The binder, an antibody Fv, covers a mostly helical surface of a DUF2267 domain-containing protein from Streptomyces. Exposed hydrophobic side chains lie there among charged and polar ones, with a short loop at one edge.

Target sequence: MQLEEFLDDIRVRGGYDSPLSAAQAAEAALEILGAHLVGDDLIDLARLLPHQCTPVLACTAPASEPLTPSAFIAAVADRTDGDLLAGRRHATAVLSAITAAADEAVLTRLITQLPPGYDELFGHAEPVVATSA

Starting design: VH: DVQLQESGPSLVKPSQTLSLTCSVTGDSSKLPFWSWIRKFPGNRLEYMGYVFYEDETVYNPSLKSRISITRDTSKNQYYLDLNSVTTEDTATYYCANLALNYWGQGTLVTVSA VL: DIVLTQSPATLSVTPGNSVSLSCRASQSIYTNLHWYQQKSHESPRLLIKAAGRLASGIPSRFSGSGSGTDFTLSINSVETEDFGMYFCQQFFGGPPTFGGGTKLEIK

Predicted starting complex, target first:
């Protein structure tokens, strides 16, 4: 997919006034998300997104403890010098745009390695861990 | 932390293949994308390419017919081969991760008869 | 290819004064513009990510601004350790490219 399409989707989902604001939200959310992915999941996500996203996803060594959804939102807020409402706006705009770009198998695998509750941020209809029960 | 070190010959003759090794220490499994960059005399930097996996590389189009970037995951090593070199390939060669926030020390390669 | 044009090519400054370095892209790259410092006999060091975000461990006298095609690196109160080469770089489109560099030297 092309970067312009991805950023325009984020712009619409987040209600941003410009593609620049969408790009800033994307950089913040993708950098933090990339720190939660390892191996093939990071690589598969990078292949689905515009190639400009690859260095953002890959620039940080993964954290030893993945952030909860609320901590992810707070990290995005902090990264963008905004409040928690802004952080949630950025996180949901970017992650739901990933949902639109990804195929179902890649998205499901990505969500299942994250802490519970990320399915809401991605806008995914099915629970992340339903398959084990 | 990730640390990178380039190694290889410092002198190569025209028409030969320049071959360099990047040795990576630290947790390289978490940074799967590795790049080669070179700096010419006169301070011009050129991004040469990166490897994603052994079969997936992205090369600067100006080098595509001459360049090969490969890896050996068992050794945590990444390789640059540049074929048919000329004196214009004299440069300091760096390995780095894709995001270019981890760089090796660089190795000067002179191409001369 | 996306061409990054840096100006000036050389900038002479007395320590303690402030400077600004320019990087202009041949097309919009949003905020995908990074700044590097390279001192003699050293590897490049990342200063600024994404036009304006200061990299870890970089002194606050460095700052970046701009978006689209016009970008600026500013150094407030230049110190003797700041002399060297400065490069801008993009990973927005085509092969990644660097600017031609600005040499910061003592006046």
């Amino acid at each position: 997919m092309q970067l312009e399409e991805f950023l325009d989707d984020i712009r619409v989902r987040g209600g941003y006034d410009s593609p620049l604001s969408a790009a800033q939200a994307a950089e913040a959310a993708l950098e933090i998300l990339g720190a939660h992915l390892v191996g093939d999941d990071l690589i598969d996500l990078a292949r689905l997104l515009p190639h400009q996203c690859t260095p953002v996803l890959a620039c940080t060594a993964p954290a030893s403890e993945p952030l909860t959804p609320s901590a992810f939102i707070a990290a995005v807020a902090d990264r963008t010098d905004g409040d928690l409402l802004a952080g949630r706006r950025h996180a949901t705009a970017v992650l739901s745009a990933i949902t639109a770009a990804a195929d179902e198998a890649v998205l499901t695998r990505l969500i299942t390695q994250l802490p519970p509750g990320y399915d809401e941020l991605f806008g995914h209809a099915e629970p992340v861990v339903a398959t084990s029960a | 932390d990730v640390q990178l070190q380039e190694s290889g010959p410092s002198l190569v003759k025209p028409s030969q293949t320049l071959s360099l090794t990047c040795s990576v220490t630290g947790d390289s499994s978490k940074l799967p994308f590795w790049s080669w960059i070179r700096k010419f005399p006169g301070n011009r930097l050129e991004y040469m390419g990166y490897v994603f996996y052994e079969d997936e590389t992205v090369y600067n189009p100006s080098l595509k017919s001459r360049i090969s970037i490969t890896r050996d995951t068992s050794k945590n090593q990444y390789y640059l081969d540049l074929n048919s070199v000329t004196t214009e390939d004299t440069a300091t060669y760096y390995c780095a991760n894709l995001a270019l926030n981890y760089w090796g020390q660089g190795t000067l390669v002179t191409v001369s008869a | 290819d996306i061409v990054l044009t840096q100006s000036p090519a050389t900038l002479s400054v007395t320590p303690g004064n402030s400077v600004s370095l320019s990087c202009r892209a041949s097309q919009s790259i949003y905020t995908n513009l990074h700044w590097y410092q390279q001192k003699s006999h050293e590897s490049p060091r990342l200063l600024i990510k994404a036009a304006g975000r200061l990299a870890s461990g970089i002194p606050s006298r460095f700052s970046g601004s701009g978006s689209g095609t016009d970008f600026t690196l500013s150094i407030n109160s230049v110190e003797t350790e700041d002399f060297g080469m400065y490069f801008c770089q993009q990973f927005f489109g085509g092969p990644p490219t660097f600017g031609g560099g600005t040499k910061l030297e003592i006046k």

All structures and outcomes here come from computation, and none has been measured. Binder residues carry H: or L: for the heavy or light chain, and target residues carry no prefix. Numbering is sequential along each chain rather than by an antibody scheme. Each round modifies the incumbent, the best design so far.

## Round 1: L:G94->E

L:G94, in CDR-L3, has no consistent contact with the target. Glutamate here is predicted to improve binding, and the variant becomes the incumbent.

The new side chain rests against H51, probably filling space that glycine leaves empty. Elsewhere, H:Y53 reaches G39, and L:T31 replaces L:S67 against L20.

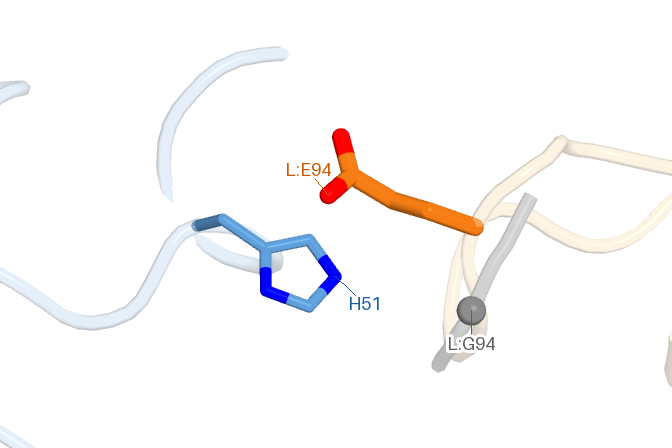
L:G94->E beside H51, with the old side chain in gray, the new one in orange and the target in blue. In every panel, a dashed line is a polar contact in that particular model; the text counts only contacts that most of the models share.

## Round 2: L:R53->A

L:R53, in CDR-L2, forms salt bridges with E27 and E31 but also lies against the like-charged R79. With alanine, predicted binding is about the same, so the incumbent stays.

Alanine only grazes R79. Relief of repulsion may offset the lost salt bridges.

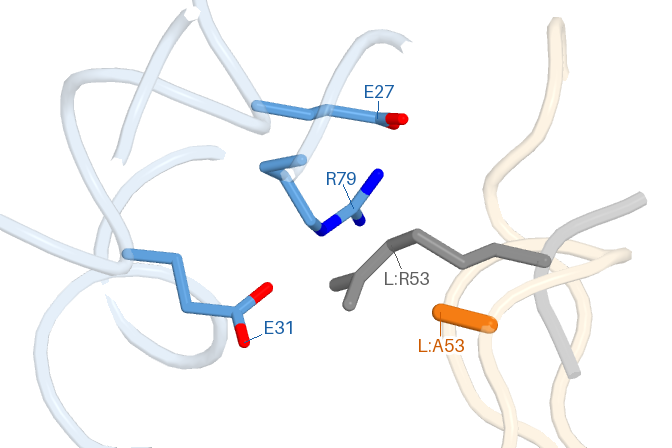
L:R53->A with target residues E27, E31 and R79.

## Round 3: L:T31->L

In CDR-L1, L:T31 sits against L20. The substitution is predicted to improve binding and is carried forward.

Leucine touches both L20 and Q24, and L:S67 returns to L20. A longer nonpolar side chain likely covers this helix face more fully than threonine can.

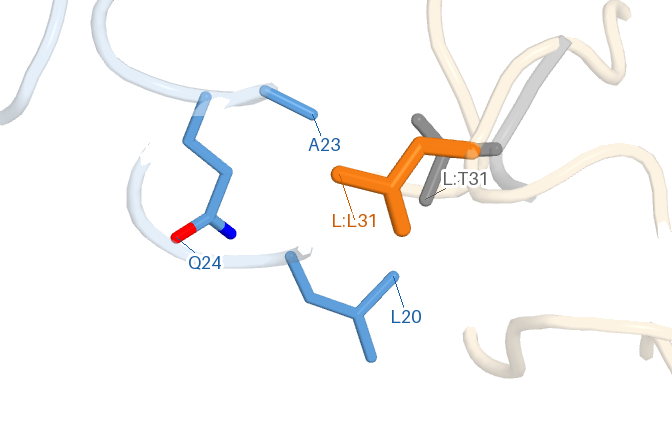
L:T31->L with target residues L20, A23 and Q24.

## Round 4: L:N32->Y

The neighboring L:N32 only brushes Q52. Tyrosine is predicted to improve binding, so it joins the incumbent.

Its ring lies against L3 and Q52, while L:L31 picks up A23. The gain plausibly comes from burying hydrophobic surface beyond the reach of asparagine.

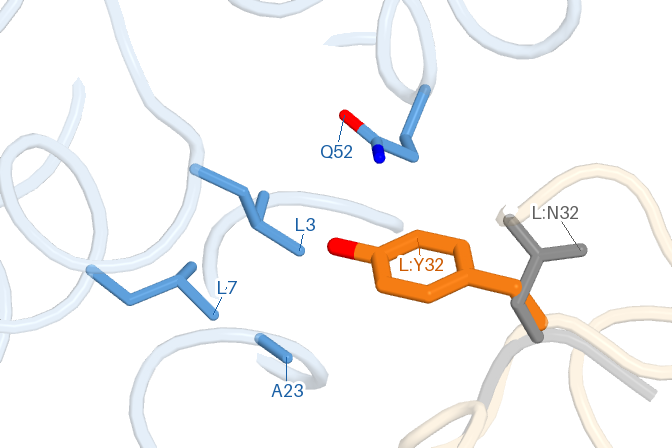
L:N32->Y among target residues L3, L7, A23 and Q52.

## Round 5: H:E54->D

H:E54, in CDR-H2, makes no lasting target contact. Shortening it to aspartate leaves predicted binding essentially unchanged, and the substitution is dropped.

Aspartate forms a salt bridge with R47, which H:F52 now also touches. An exposed ion pair may do little more than repay the cost of displacing water.

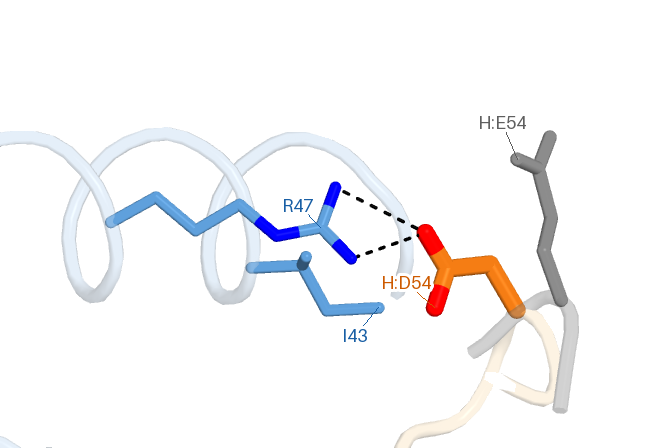
H:E54->D near target residues I43 and R47.

## Round 6: L:L31->S

L:L31 spans L20, A23 and Q24 in the incumbent. Serine is predicted to impair binding severely, and leucine stays.

Only a faint contact with L20 survives, and L:A50 loses E27. Together with round 3, this suggests that the patch needs nonpolar bulk that small hydroxyl side chains cannot supply.

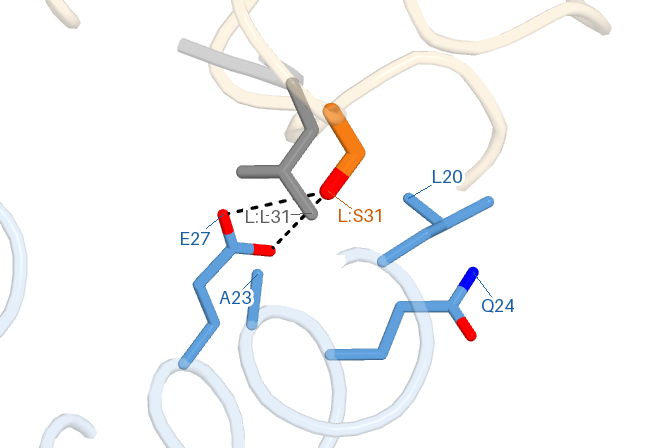
L:L31->S with target residues L20, A23, Q24 and E27.

## Round 7: H:Y53->S and L:F92->Y

H:Y53, in CDR-H2, leans on I43. L:F92, in CDR-L3, touches L3 and Q52 and makes backbone hydrogen bonds to H51 and Q52. The pair has little predicted effect on binding and is not kept.

L:Y92 retains L3 and the backbone bonds and adds a hydrogen bond to E4, but stops packing against Q52. H:S53 merely skims I43 and R47. Gains and losses may cancel, or both substitutions may be neutral.

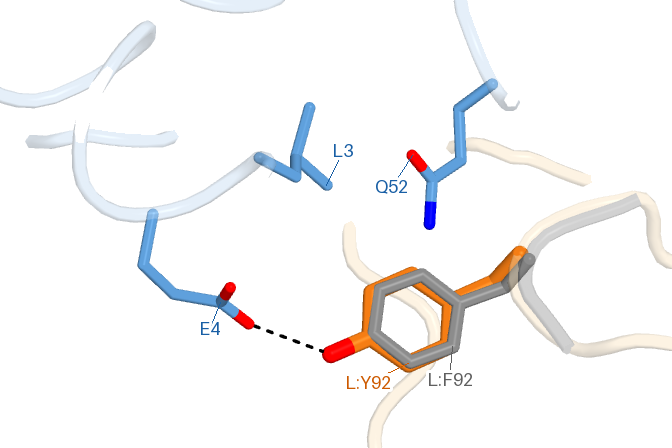
L:F92->Y with target residues L3, E4 and Q52.

## Round 8: H:F33->N and L:Y30->K

H:F33, in CDR-H1, contacts I43, T54 and A58, while L:Y30, in CDR-L1, covers L7. Together the substitutions are predicted to impair binding sharply, so the incumbent stands.

H:N33 scarcely reaches A58. L:K30 trades L7 for L3 and a salt bridge with E4, and L:L31 loses Q24. Removing two aromatic rings from largely nonpolar surface probably outweighs the new ion pair, though neither substitution is tested alone.

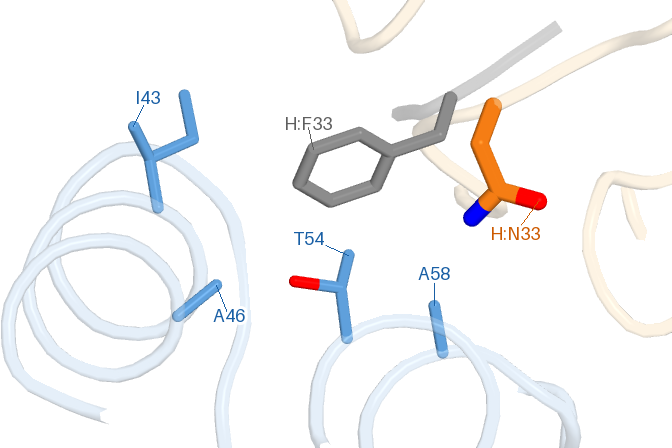
H:F33->N with target residues I43, A46, T54 and A58.

## Round 9: H:K30->W

H:K30, in CDR-H1, meets P62 in the target's loop. Tryptophan makes no appreciable difference to predicted binding, and lysine is retained.

The indole spreads over C59, T60, A61 and P62. The contacts do not explain why this wider coverage brings no benefit.

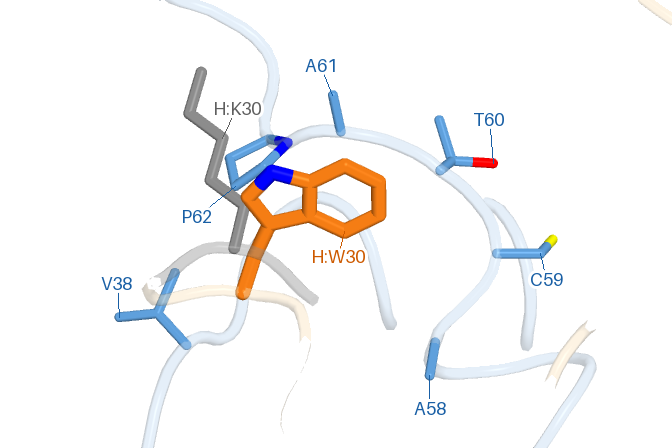
H:K30->W with target residues V38 and A58 through P62.

## Round 10: H:F52->Y and H:L98->I

H:F52, in CDR-H2, touches I43, and H:L98, in CDR-H3, touches T54 and P55. These two conservative substitutions are jointly predicted to improve binding, and both enter the incumbent.

H:Y52 contacts I43 and R47, H:I98 keeps only T54, and the salt bridge from H:E56 to R47 disappears. A subtly better fit is possible, but the contacts offer no clear reason, and the credit cannot be divided.

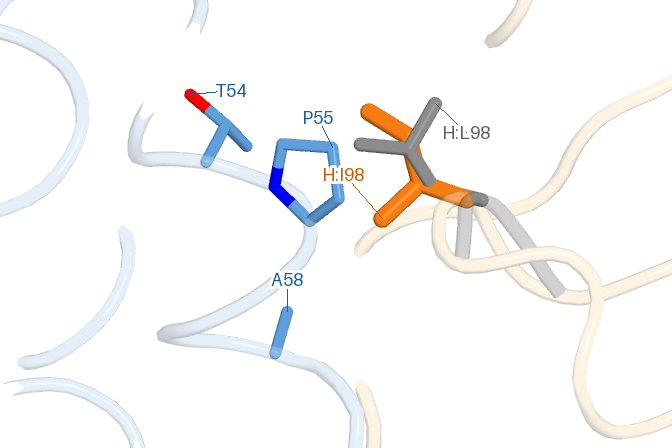
H:L98->I with target residues T54, P55 and A58.

## Round 11: L:Y32->T and L:K49->Q

L:Y32 rests on L3 and Q52, and the framework residue L:K49 forms a salt bridge with E31. Replacing both is predicted to impair binding greatly, so neither change is kept.

Threonine holds Q52 but loses L3, while glutamine gives up the salt bridge and just brushes C59. Either loss could be responsible, and a new bridge from L:R53 to E27 apparently fails to compensate.

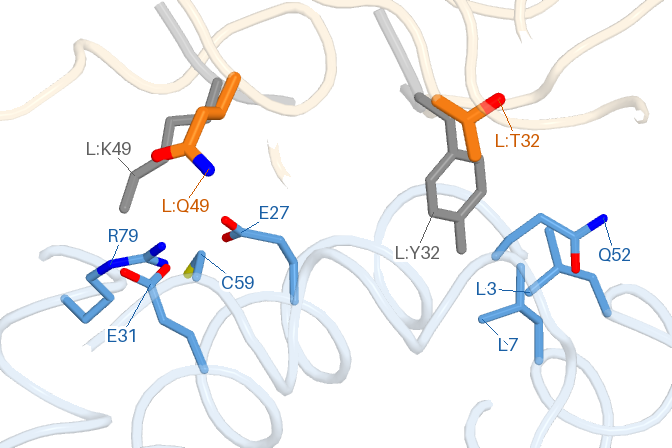
L:Y32->T and L:K49->Q with target residues L3, L7, E27, E31, Q52, C59 and R79.

## Round 12: L:R53->W

L:R53 pairs with E31 and still lies against R79. Predicted binding holds about level with tryptophan, and the incumbent is unchanged.

The ring contacts Q24 and R79. As with alanine, attraction and repulsion vanish together, suggesting that arginine contributes little on balance.

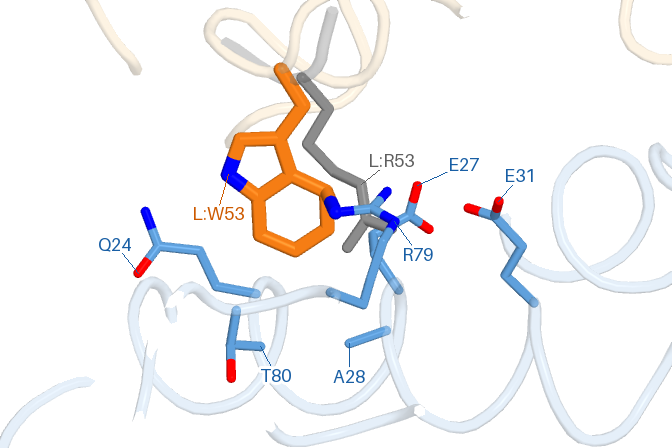
L:R53->W with target residues Q24, E27, A28, E31, R79 and T80.

## Round 13: L:Y32->R

L:Y32, lying on L3 and Q52, now changes alone. Arginine is predicted to impair binding heavily and is discarded.

It keeps Q52, hydrogen-bonds to that residue's backbone and forms a salt bridge with E27, but loses L3. L:F91 and L:F92 also lose their contacts with H51. The added polar bonds seem a poor exchange for ring packing and an undisturbed CDR-L3.

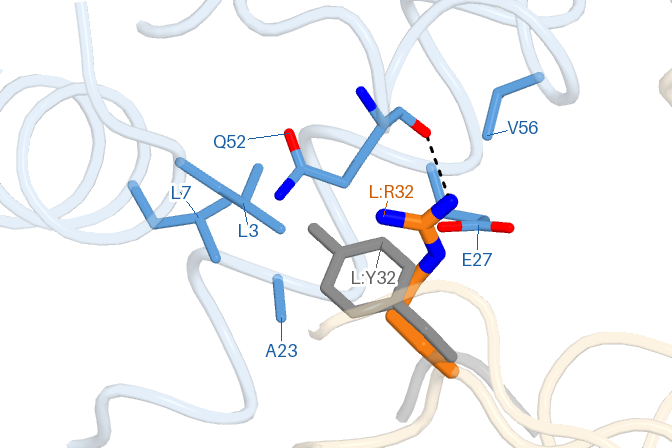
L:Y32->R among target residues L3, L7, A23, E27, Q52 and V56.

## Round 14: H:A99->V and L:Y32->H

H:A99, in CDR-H3, sits against P55 and C59, and L:Y32 against L3 and Q52. The combination is predicted to impair binding by a wide margin, leaving the incumbent in place.

Both new residues keep the same partners, but H:L31 loses A61, H:Y52 loses I43 and H:I98 loses T54. Branched valine may push the heavy chain out of position, or the smaller, more polar histidine may bury L3 less well. This round cannot separate the two.

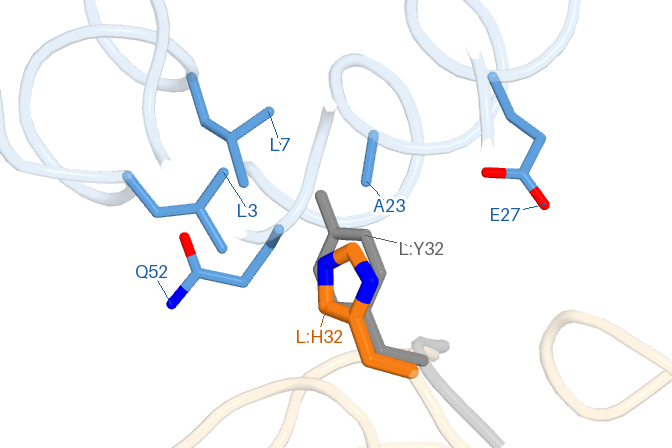
L:Y32->H among target residues L3, L7, A23, E27 and Q52.

## Round 15: L:Y32->E

An acidic side chain replaces the ring that covers L3 and Q52. This is predicted to impair binding, and tyrosine remains.

Glutamate finds no stable contact. Its charge is probably ill suited to a site with nonpolar L3 and acidic E27 nearby.

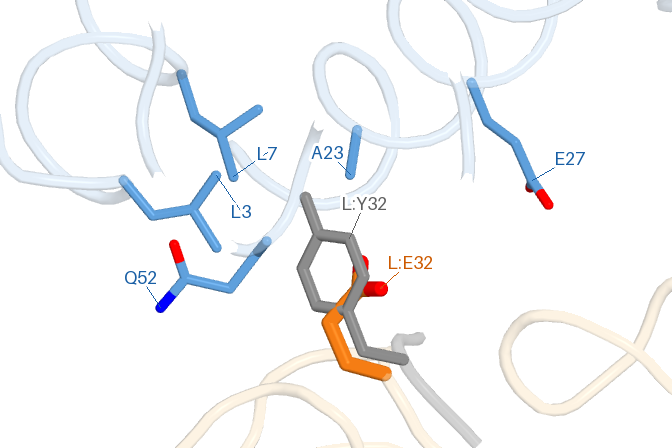
L:Y32->E among target residues L3, L7, A23, E27 and Q52.

## The resulting design

The best design is the incumbent from round 10, carrying L:G94->E, L:T31->L, L:N32->Y, H:F52->Y and H:L98->I. Together these are predicted to improve binding greatly over the start, and the interface is modelled with confidence.

Final design: VH: DVQLQESGPSLVKPSQTLSLTCSVTGDSSKLPFWSWIRKFPGNRLEYMGYVYYEDETVYNPSLKSRISITRDTSKNQYYLDLNSVTTEDTATYYCANIALNYWGQGTLVTVSA VL: DIVLTQSPATLSVTPGNSVSLSCRASQSIYLYLHWYQQKSHESPRLLIKAAGRLASGIPSRFSGSGSGTDFTLSINSVETEDFGMYFCQQFFGEPPTFGGGTKLEIK

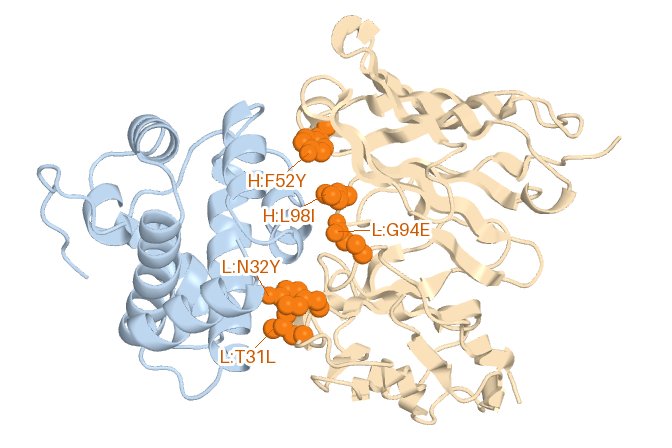
The final complex, with the target in pale blue, the binder in pale orange and the side chains that differ from the start as orange spheres.

## What this target wants

The predictions most clearly favor hydrophobic coverage by CDR-L1: leucine at L:31 across L20, A23 and Q24, and tyrosine at L:32 against L3 and Q52. In CDR-L3 they prefer glutamate to glycine at L:94, beside H51, with an aromatic L:92 supplying packing and backbone hydrogen bonds.

On the heavy chain, they favor H:Y52 and H:I98 as a pair, over I43, R47 and T54. They also support keeping aromatic rings at H:33 and L:30, a small residue at H:99 and lysine at L:49 opposite E31, although that evidence comes only from paired substitutions.

The changes tried at H:30, H:54 and L:53 make little predicted difference, even when they add contacts. The choices to avoid are a small polar residue at L:31, a charge of either sign at L:32, and giving up aromatic packing to gain a salt bridge.